Engineer: The target is a disulfide oxidoreductase: MELTVYGAEAVCASCVQAPPSKATAEWLEAALLRKFGKSVTVRYVDVNKPATDEDRYYCGKILEDAYFYPLVVAGNEVLGEGFISLKPVVQYYTRQGLIPLEQKTDTP

The starting antibody Fv is: VH: QVQLQQSGPRLVRPSQTLSLTCAISGDSVDTTLIAWSWIRQSPSRGLEWLGRTIKLLRPSNDYAVSVKSRITVNPDTSRNQFTLQLNSVTPEDTALYYCARAAEGDYPYAQSLYYWGQGTLVTVSS VL: QSALTQPASVSGSPGQSITISCTGTSSDVGGLGFVSWYQQHPDKAPKVLLYEASKRPSGVSSRFSGSKSGNTASLTISGLQAEDQADYHCSSYAGGPFAVFGGGTKLTVL

Backbone model:
Amino acid sequence: MELTVYGAEAVCASCVQAPPSKATAEWLEAALLRKFGKSVTVRYVDVNKPATDEDRYYCGKILEDAYFYPLVVAGNEVLGEGFISLKPVVQYYTRQGLIPLEQKTDTP
Amino acid sequence: QVQLQQSGPRLVRPSQTLSLTCAISGDSVDTTLIAWSWIRQSPSRGLEWLGRTIKLLRPSNDYAVSVKSRITVNPDTSRNQFTLQLNSVTPEDTALYYCARAAEGDYPYAQSLYYWGQGTLVTVSS
Amino acid sequence: QSALTQPASVSGSPGQSITISCTGTSSDVGGLGFVSWYQQHPDKAPKVLLYEASKRPSGVSSRFSGSKSGNTASLTISGLQAEDQADYHCSSYAGGPFAVFGGGTKLTVL
């Protein structure tokens, strides 16, 4: 299963403060590996370097200001834009049938 | 239970390097998605976040703009600790220094600091 | 990154409720609102009271509550007790990997 993050390295001047796009992709990859193991891969796509027809569609939408970057997509579903929460992404893959690995709580 | 134990010198001369160590028990410095941070406190500036090390798929370090040119934070997995190096110190770097561990959250870049070391008062004076 | 604005001091009597404000900008408090509150007794490290503006860690009394509206977060302490006398710090996510702190508030219990 694959998750795609579309983004750019410049901070969006019109957005309420968003994390850097590539750092968001790296964070998501690490978080999903911890949550589900190796069953989810994360692909980062620069908005100016689309490779597929799907990439050209979403990158085009970002360049038109129809979506904010970083934009997170899996299947036919946008899972977040701008400020990314892990929860919608975890919920998506749980609906797809993935079983979360047992997690150690970090709160006191 | 996670515990953080600080060590290092209490007096540093101007222009020298301030070096502090934070030893970890009850967790590993190599735990992914956990931020290992340094914070300092002074009467004039209050609490000031300095920087961190975090392991994503690989180590990543982030530093406050005010100290970015002088700071290094290093994890040491073999000793289960992390260090602060602050180069070219001046009397304005005199502060109570804390290490801290952030808890897991949706945005690990701004995690809350649930575990703190005991603090080390560092004086920078000739 | 600008420091968040807190009152320098507040006071109250036992049993009263008090509120400490933490004002930032749309780039920090007003953005995602990942605001934390810390209690610090003299000669002690800070202790987290609230995270994500209003959530309490396990073991923190329900007398501590938080809220956020616009660019201002608030910590409310109800049923004030003598042991609540301490310094209180807010912090907020401030973009990228950064956090900013408020200047701190000294609470005196009269």

How does it sit?

Analyst: Structures and outcomes here are all computed, not measured. Binder residues carry H: or L:, target residues have no prefix, and numbering is sequential along each chain.

In CDR-H3, H:Tyr107 lies against Phe83, Ile84 and Ser85, H:Pro108 meets Trp27, and H:Glu104 forms a salt bridge with Arg34. CDR-H1 and CDR-H2 rest on the helix around Ala30, while L:Leu32 touches Phe83.

Engineer: H:Tyr109 contacts Ala23, L:Asp28 has no stable partner, and L:Tyr93 grazes Gln17, Ala18, Pro19 and Phe83. Do H:p.Tyr109His, L:p.Asp28Asn and L:p.Tyr93Phe bring about stronger binding?

Analyst: No, predicted binding weakens, so the start remains the parent sequence. The variant cannot be placed reliably, which leaves the cause unclear.

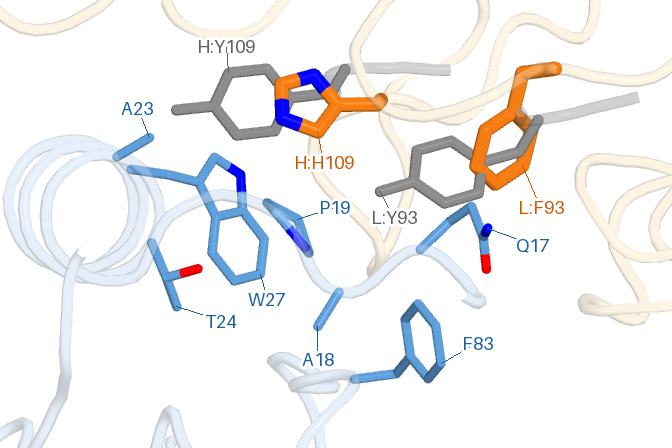
H:p.Tyr109His and L:p.Tyr93Phe near Gln17, Ala23 and Phe83, with old side chains gray, new ones orange and target residues blue. In every panel, a dashed line is a polar contact in that particular model; the text counts only contacts that most of the models share.

Engineer: L:Gly96 in CDR-L3 makes no lasting contact. Which way does L:p.Gly96Phe shift affinity?

Analyst: Sharply upward in the prediction, and this becomes the parent sequence. The ring lies on Pro19, Pro20 and Ala23, and its backbone hydrogen-bonds to that of Gln17. L:Ser27, L:Leu32 and L:Tyr93 also gain hydrogen bonds with Gln17. The prolines probably offer a nonpolar shelf that helps seat the light chain.

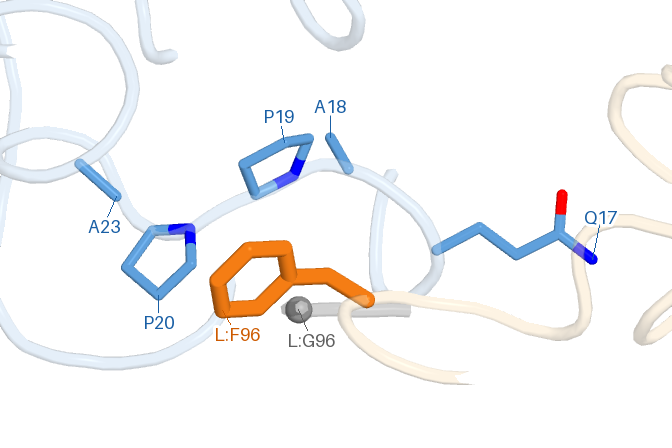
L:p.Gly96Phe beside Gln17, Pro19, Pro20 and Ala23.

Engineer: H:Pro59 has no regular partner, H:Pro108 touches Trp27, and H:Tyr114 meets the target's Asp106 and Pro108. Would H:p.Pro59Trp, H:p.Pro108Phe and H:p.Tyr114Ala make binding worse or better?

Analyst: Better, as modelled, and all three carry forward. H:Phe108 spans Pro19, Ala23 and Trp27, while H:Trp59 finds no partner and H:Ala114 only brushes target Pro108. H:Arg58 gains a salt bridge to Glu26. Broader nonpolar coverage by the ring is a plausible reason, though no substitution is isolated.

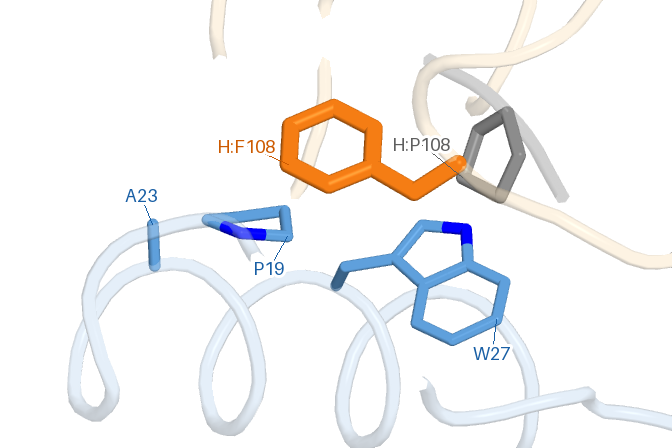
H:p.Pro108Phe with Pro19, Ala23 and Trp27.

Engineer: H:Ala103 touches target Pro108, H:Phe108 covers the Trp27 patch, and L:Phe96 rests on Pro19 and Pro20. Would H:p.Ala103Ser, H:p.Phe108Ile and L:p.Phe96Asp hurt binding?

Analyst: Yes, they are predicted to hurt, and none is kept. The serine and isoleucine retain their predecessors' partners, but L:Asp96 leaves the prolines and L:Tyr93 loses its bond to Gln17. A carboxylate probably suits that shelf poorly, though the other substitutions may contribute.

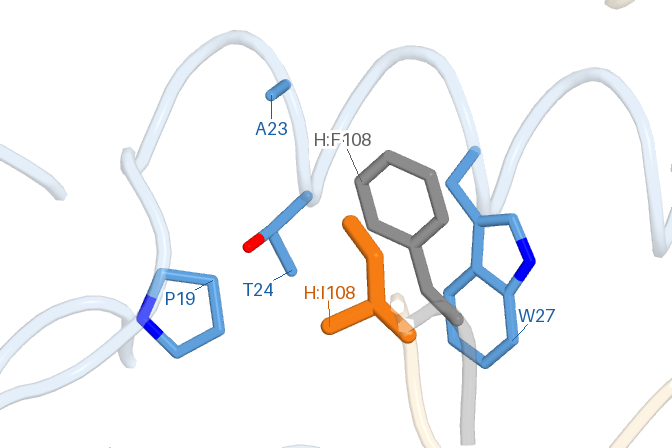
H:p.Phe108Ile with Pro19, Ala23, Thr24 and Trp27.

Engineer: Might H:p.Phe108Arg alone, replacing the ring on Pro19, Ala23 and Trp27, make a weaker binder?

Analyst: Yes, a weaker binder is predicted, so phenylalanine stays. Arginine reaches Pro19 and Trp27 and hydrogen-bonds to Thr24, but loses Ala23, and the H:Arg58 salt bridge disappears. The new polar bond apparently cannot make up for a flat, nonpolar face.

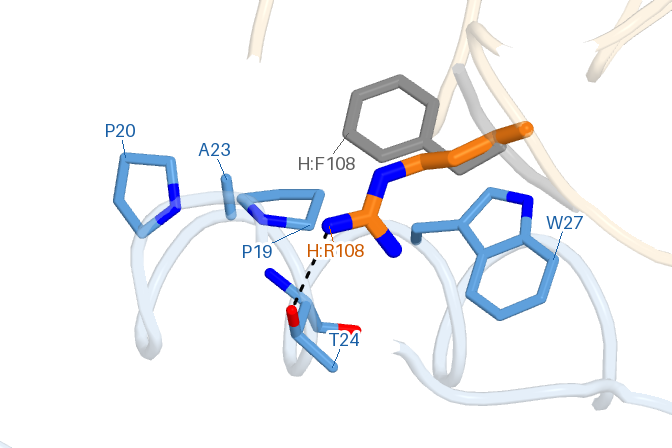
H:p.Phe108Arg among Pro19, Ala23, Thr24 and Trp27.

Engineer: H:Ser112 and L:Gly31 lack stable contacts, while L:Phe96 covers Pro19 and Pro20. Do H:p.Ser112Thr, L:p.Gly31Arg and L:p.Phe96Gly strengthen binding?

Analyst: No, modelled binding weakens, and the parent sequence stands. H:Thr112 meets target Pro108, and L:Arg31 bonds to Gln17 and touches Phe83. However, L:Gly96 merely skims Val16, and L:Tyr93 loses its Gln17 bond. The added contacts seem insufficient to offset the missing ring.

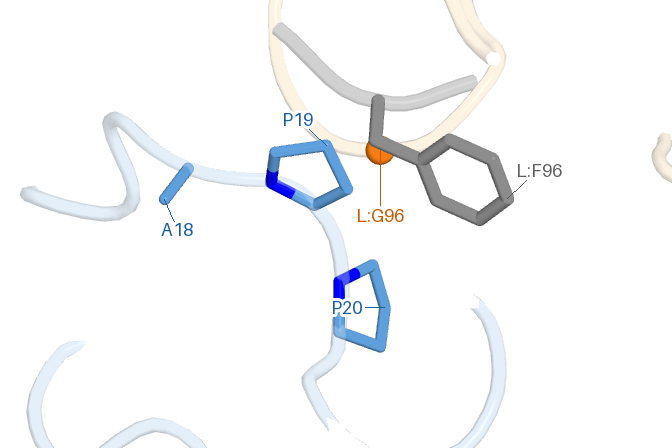
L:p.Phe96Gly beside Ala18, Pro19 and Pro20.

Engineer: H:Leu57 in CDR-H2 lies along Glu26, Glu29 and Ala30. In which direction does H:p.Leu57Phe move affinity?

Analyst: Neither; predicted affinity is about unchanged, and leucine stays. Phenylalanine meets the same residues, suggesting that this helix face accepts extra bulk without rewarding it.

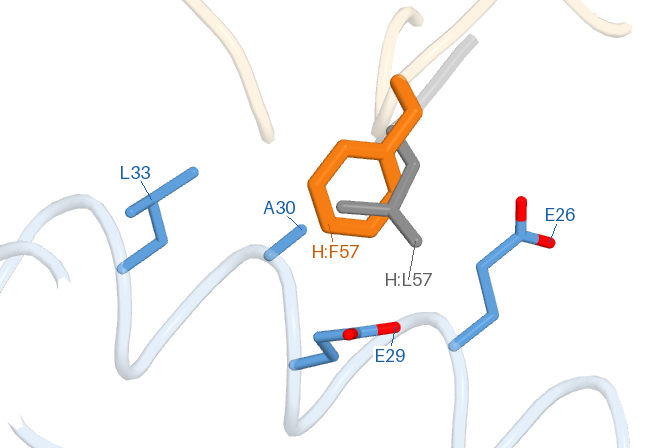
H:p.Leu57Phe with Glu26, Glu29, Ala30 and Leu33.

Engineer: H:Asp106 shares a backbone hydrogen bond with Leu86, L:Asp28 has no firm contact, and L:Tyr93 touches Gln17 and bonds to its backbone. Would H:p.Asp106Ser, L:p.Asp28Asn and L:p.Tyr93Arg make binding worse or better?

Analyst: Far worse, by prediction, so all are dropped. L:Arg93 preserves the Gln17 interactions and L:Asn28 grazes that residue, but H:Ser106 loses Leu86, and H:Leu57 slips from Glu26 and Ala30. Altered seating of the heavy-chain loops may be responsible, but the substitutions cannot be separated.

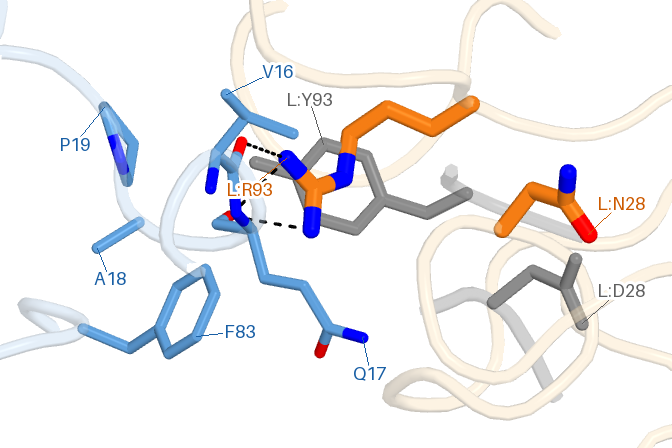
L:p.Tyr93Arg and L:p.Asp28Asn near Val16, Gln17 and Phe83.

Engineer: H:Tyr107 covers Phe83 through Ser85, H:Phe108 spans Pro19, Ala23 and Trp27, and L:Tyr93 bonds to Gln17. Would H:p.Tyr107Asp, H:p.Phe108Ile and L:p.Tyr93Phe hurt how the binder sticks?

Analyst: Yes, a large loss is predicted, and the parent sequence holds. H:Asp107 only brushes Trp27 and Ile84, H:Ile108 keeps just Trp27, and L:Phe93 lacks the hydroxyl for the Gln17 bond. Removing neighboring rings probably strips much of the central packing.

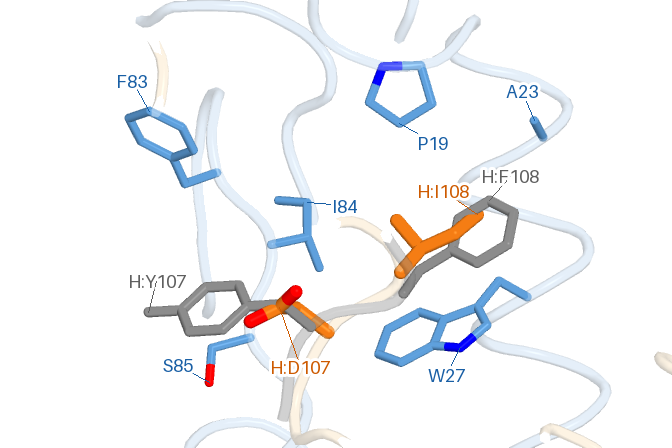
H:p.Tyr107Asp and H:p.Phe108Ile with Pro19, Trp27, Phe83 and Ile84.

Engineer: With H:Asp106 bonded to Leu86, H:Tyr107 on the Phe83 loop and L:Phe96 on the prolines, might H:p.Asp106Phe, H:p.Tyr107Asn and L:p.Phe96Leu give a weaker binder?

Analyst: Yes, much weaker as computed, and the variant is set aside. H:Phe106 keeps the backbone bond, which therefore does not require aspartate. H:Asn107 just grazes Trp27 and Ile84, and L:Leu96 only Val16. Lost aromatic packing is the likely cause, and leucine's nonpolar character does not preserve the proline contacts here.

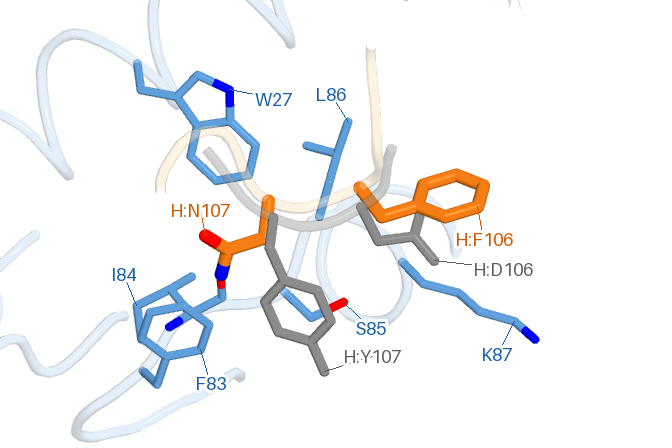
H:p.Tyr107Asn and H:p.Asp106Phe beside Trp27, Phe83, Ile84 and Leu86.

Engineer: Does L:p.Phe96Gly by itself, at the position covering Pro19 and Pro20, bring about stronger binding?

Analyst: No, predicted binding weakens, so the ring is retained. Glycine makes no consistent contact, although H:Asp106 picks up Lys87. This single substitution supports the idea that covering the prolines matters in itself.

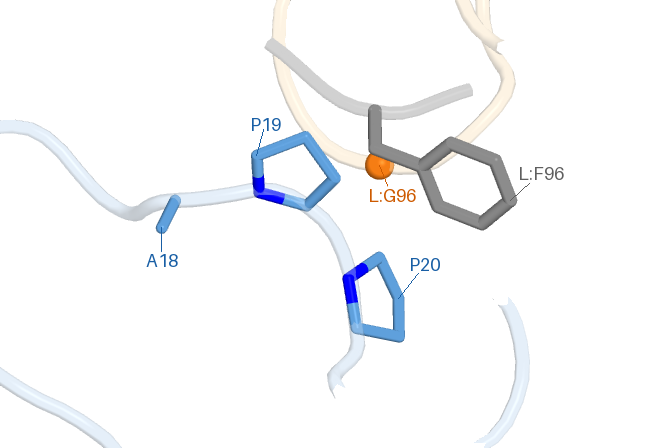
L:p.Phe96Gly with Ala18, Pro19 and Pro20.

Engineer: H:Arg101 forms a salt bridge with target Asp106, H:Tyr109 touches Pro19 and Phe83, and L:Pro57 in CDR-L2 meets target Pro108. Which way do H:p.Arg101Glu, H:p.Tyr109Val and L:p.Pro57Thr shift affinity?

Analyst: Upward; affinity is expected to rise, and this variant becomes the parent sequence. H:Glu101 loses the bridge, H:Val109 keeps only Phe83, and L:Thr57 scarcely reaches target Pro108. These contacts do not explain the gain.

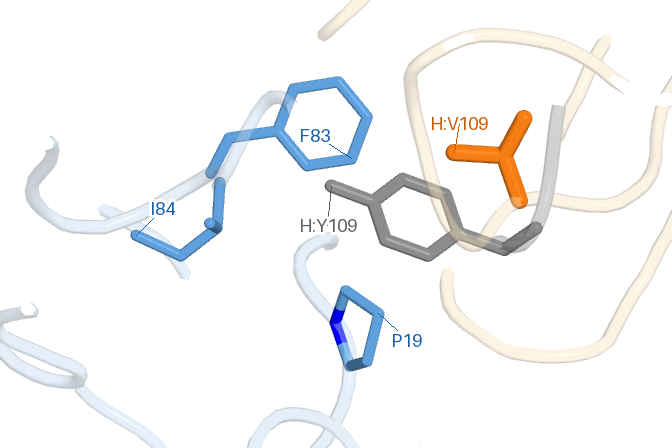
H:p.Tyr109Val near Pro19, Phe83 and Ile84.

Engineer: H:Arg58 pairs with Glu26, H:Phe108 covers the Trp27 patch, and L:Leu32 touches Gln17 and Phe83. Would H:p.Arg58Ser, H:p.Phe108Asp and L:p.Leu32Asn make binding worse or better?

Analyst: Far worse in the prediction, and none carries forward. The binder shifts position. H:Ser58 hydrogen-bonds to Glu26, but H:Asp108 only skims Lys87 and L:Asn32 only Pro88. The backbone bonds with Arg34 and Leu86 vanish, and H:Tyr107 leaves Phe83. Charge on the nonpolar patch may drive the shift, together with the other substitutions.

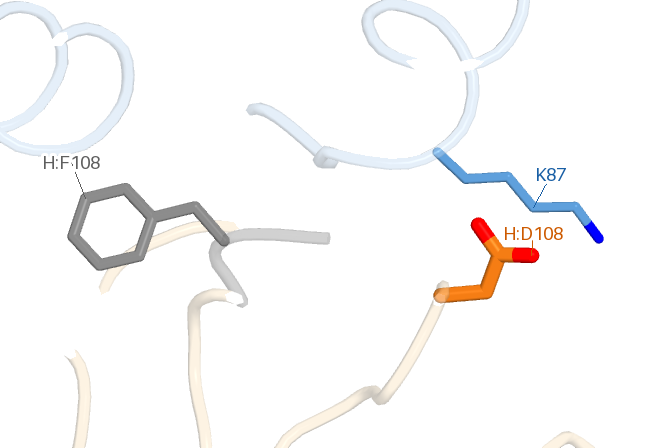
H:p.Phe108Asp near Lys87, with the old binder laid onto the new pose.

Engineer: Would L:p.Leu32Gln, replacing the CDR-L1 leucine on Gln17 and Phe83, hurt binding?

Analyst: No real effect is predicted, and leucine stays. Glutamine keeps Phe83 but loses Gln17, while L:Tyr93 gains contact with Phe83, perhaps compensating.

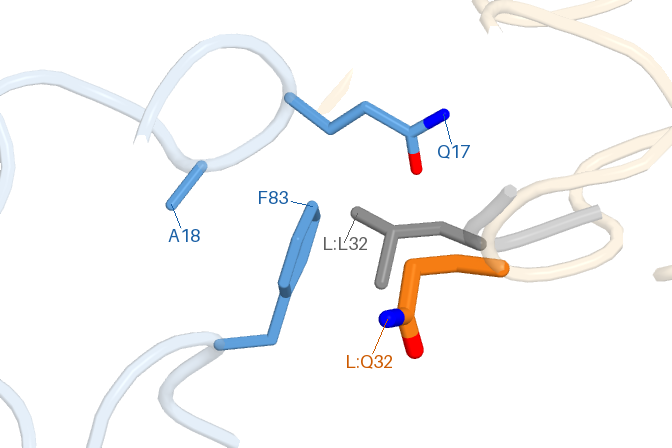
L:p.Leu32Gln beside Gln17, Ala18 and Phe83.

Engineer: Which variant ranks highest overall?

Analyst: The one carrying L:p.Gly96Phe, H:p.Pro59Trp, H:p.Pro108Phe, H:p.Tyr114Ala, H:p.Arg101Glu, H:p.Tyr109Val and L:p.Pro57Thr. It has a confidently modelled interface and is predicted to bind far better than the start: VH: QVQLQQSGPRLVRPSQTLSLTCAISGDSVDTTLIAWSWIRQSPSRGLEWLGRTIKLLRWSNDYAVSVKSRITVNPDTSRNQFTLQLNSVTPEDTALYYCAEAAEGDYFVAQSLAYWGQGTLVTVSS VL: QSALTQPASVSGSPGQSITISCTGTSSDVGGLGFVSWYQQHPDKAPKVLLYEASKRTSGVSSRFSGSKSGNTASLTISGLQAEDQADYHCSSYAGFPFAVFGGGTKLTVL

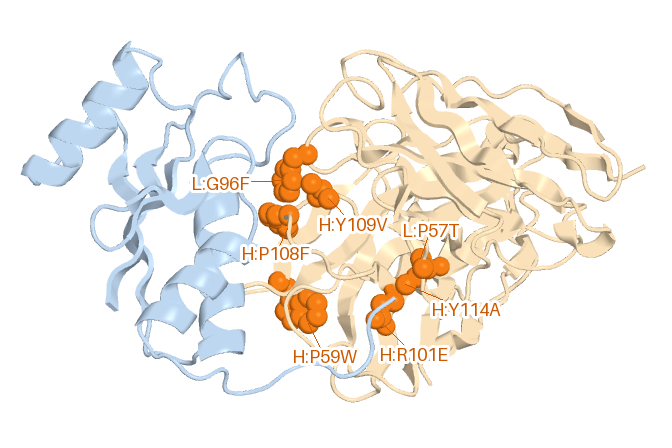
The whole final complex, with the target pale blue, the binder pale orange and side chains that differ from the start as orange spheres.

Engineer: What does this target want from a binder?

Analyst: The predictions favor aromatic rings on its nonpolar patches. Single substitutions support L:Phe96 on Pro19 and Pro20, and H:Phe108 across Pro19, Ala23 and Trp27. H:Tyr107 along Phe83 through Ser85 also looks important, though that evidence comes from combined substitutions.

Around those rings, the favored design keeps salt bridges from H:Arg58 to Glu26 and H:Glu104 to Arg34, plus hydrogen bonds from H:Asp106 and L:Tyr93 to the backbones of Leu86 and Gln17. There is some latitude at H:Leu57, which tolerates phenylalanine, and L:Leu32, which tolerates glutamine. The predictions argue against small, polar or charged replacements for the three rings, even when the variant gains a hydrogen bond in exchange.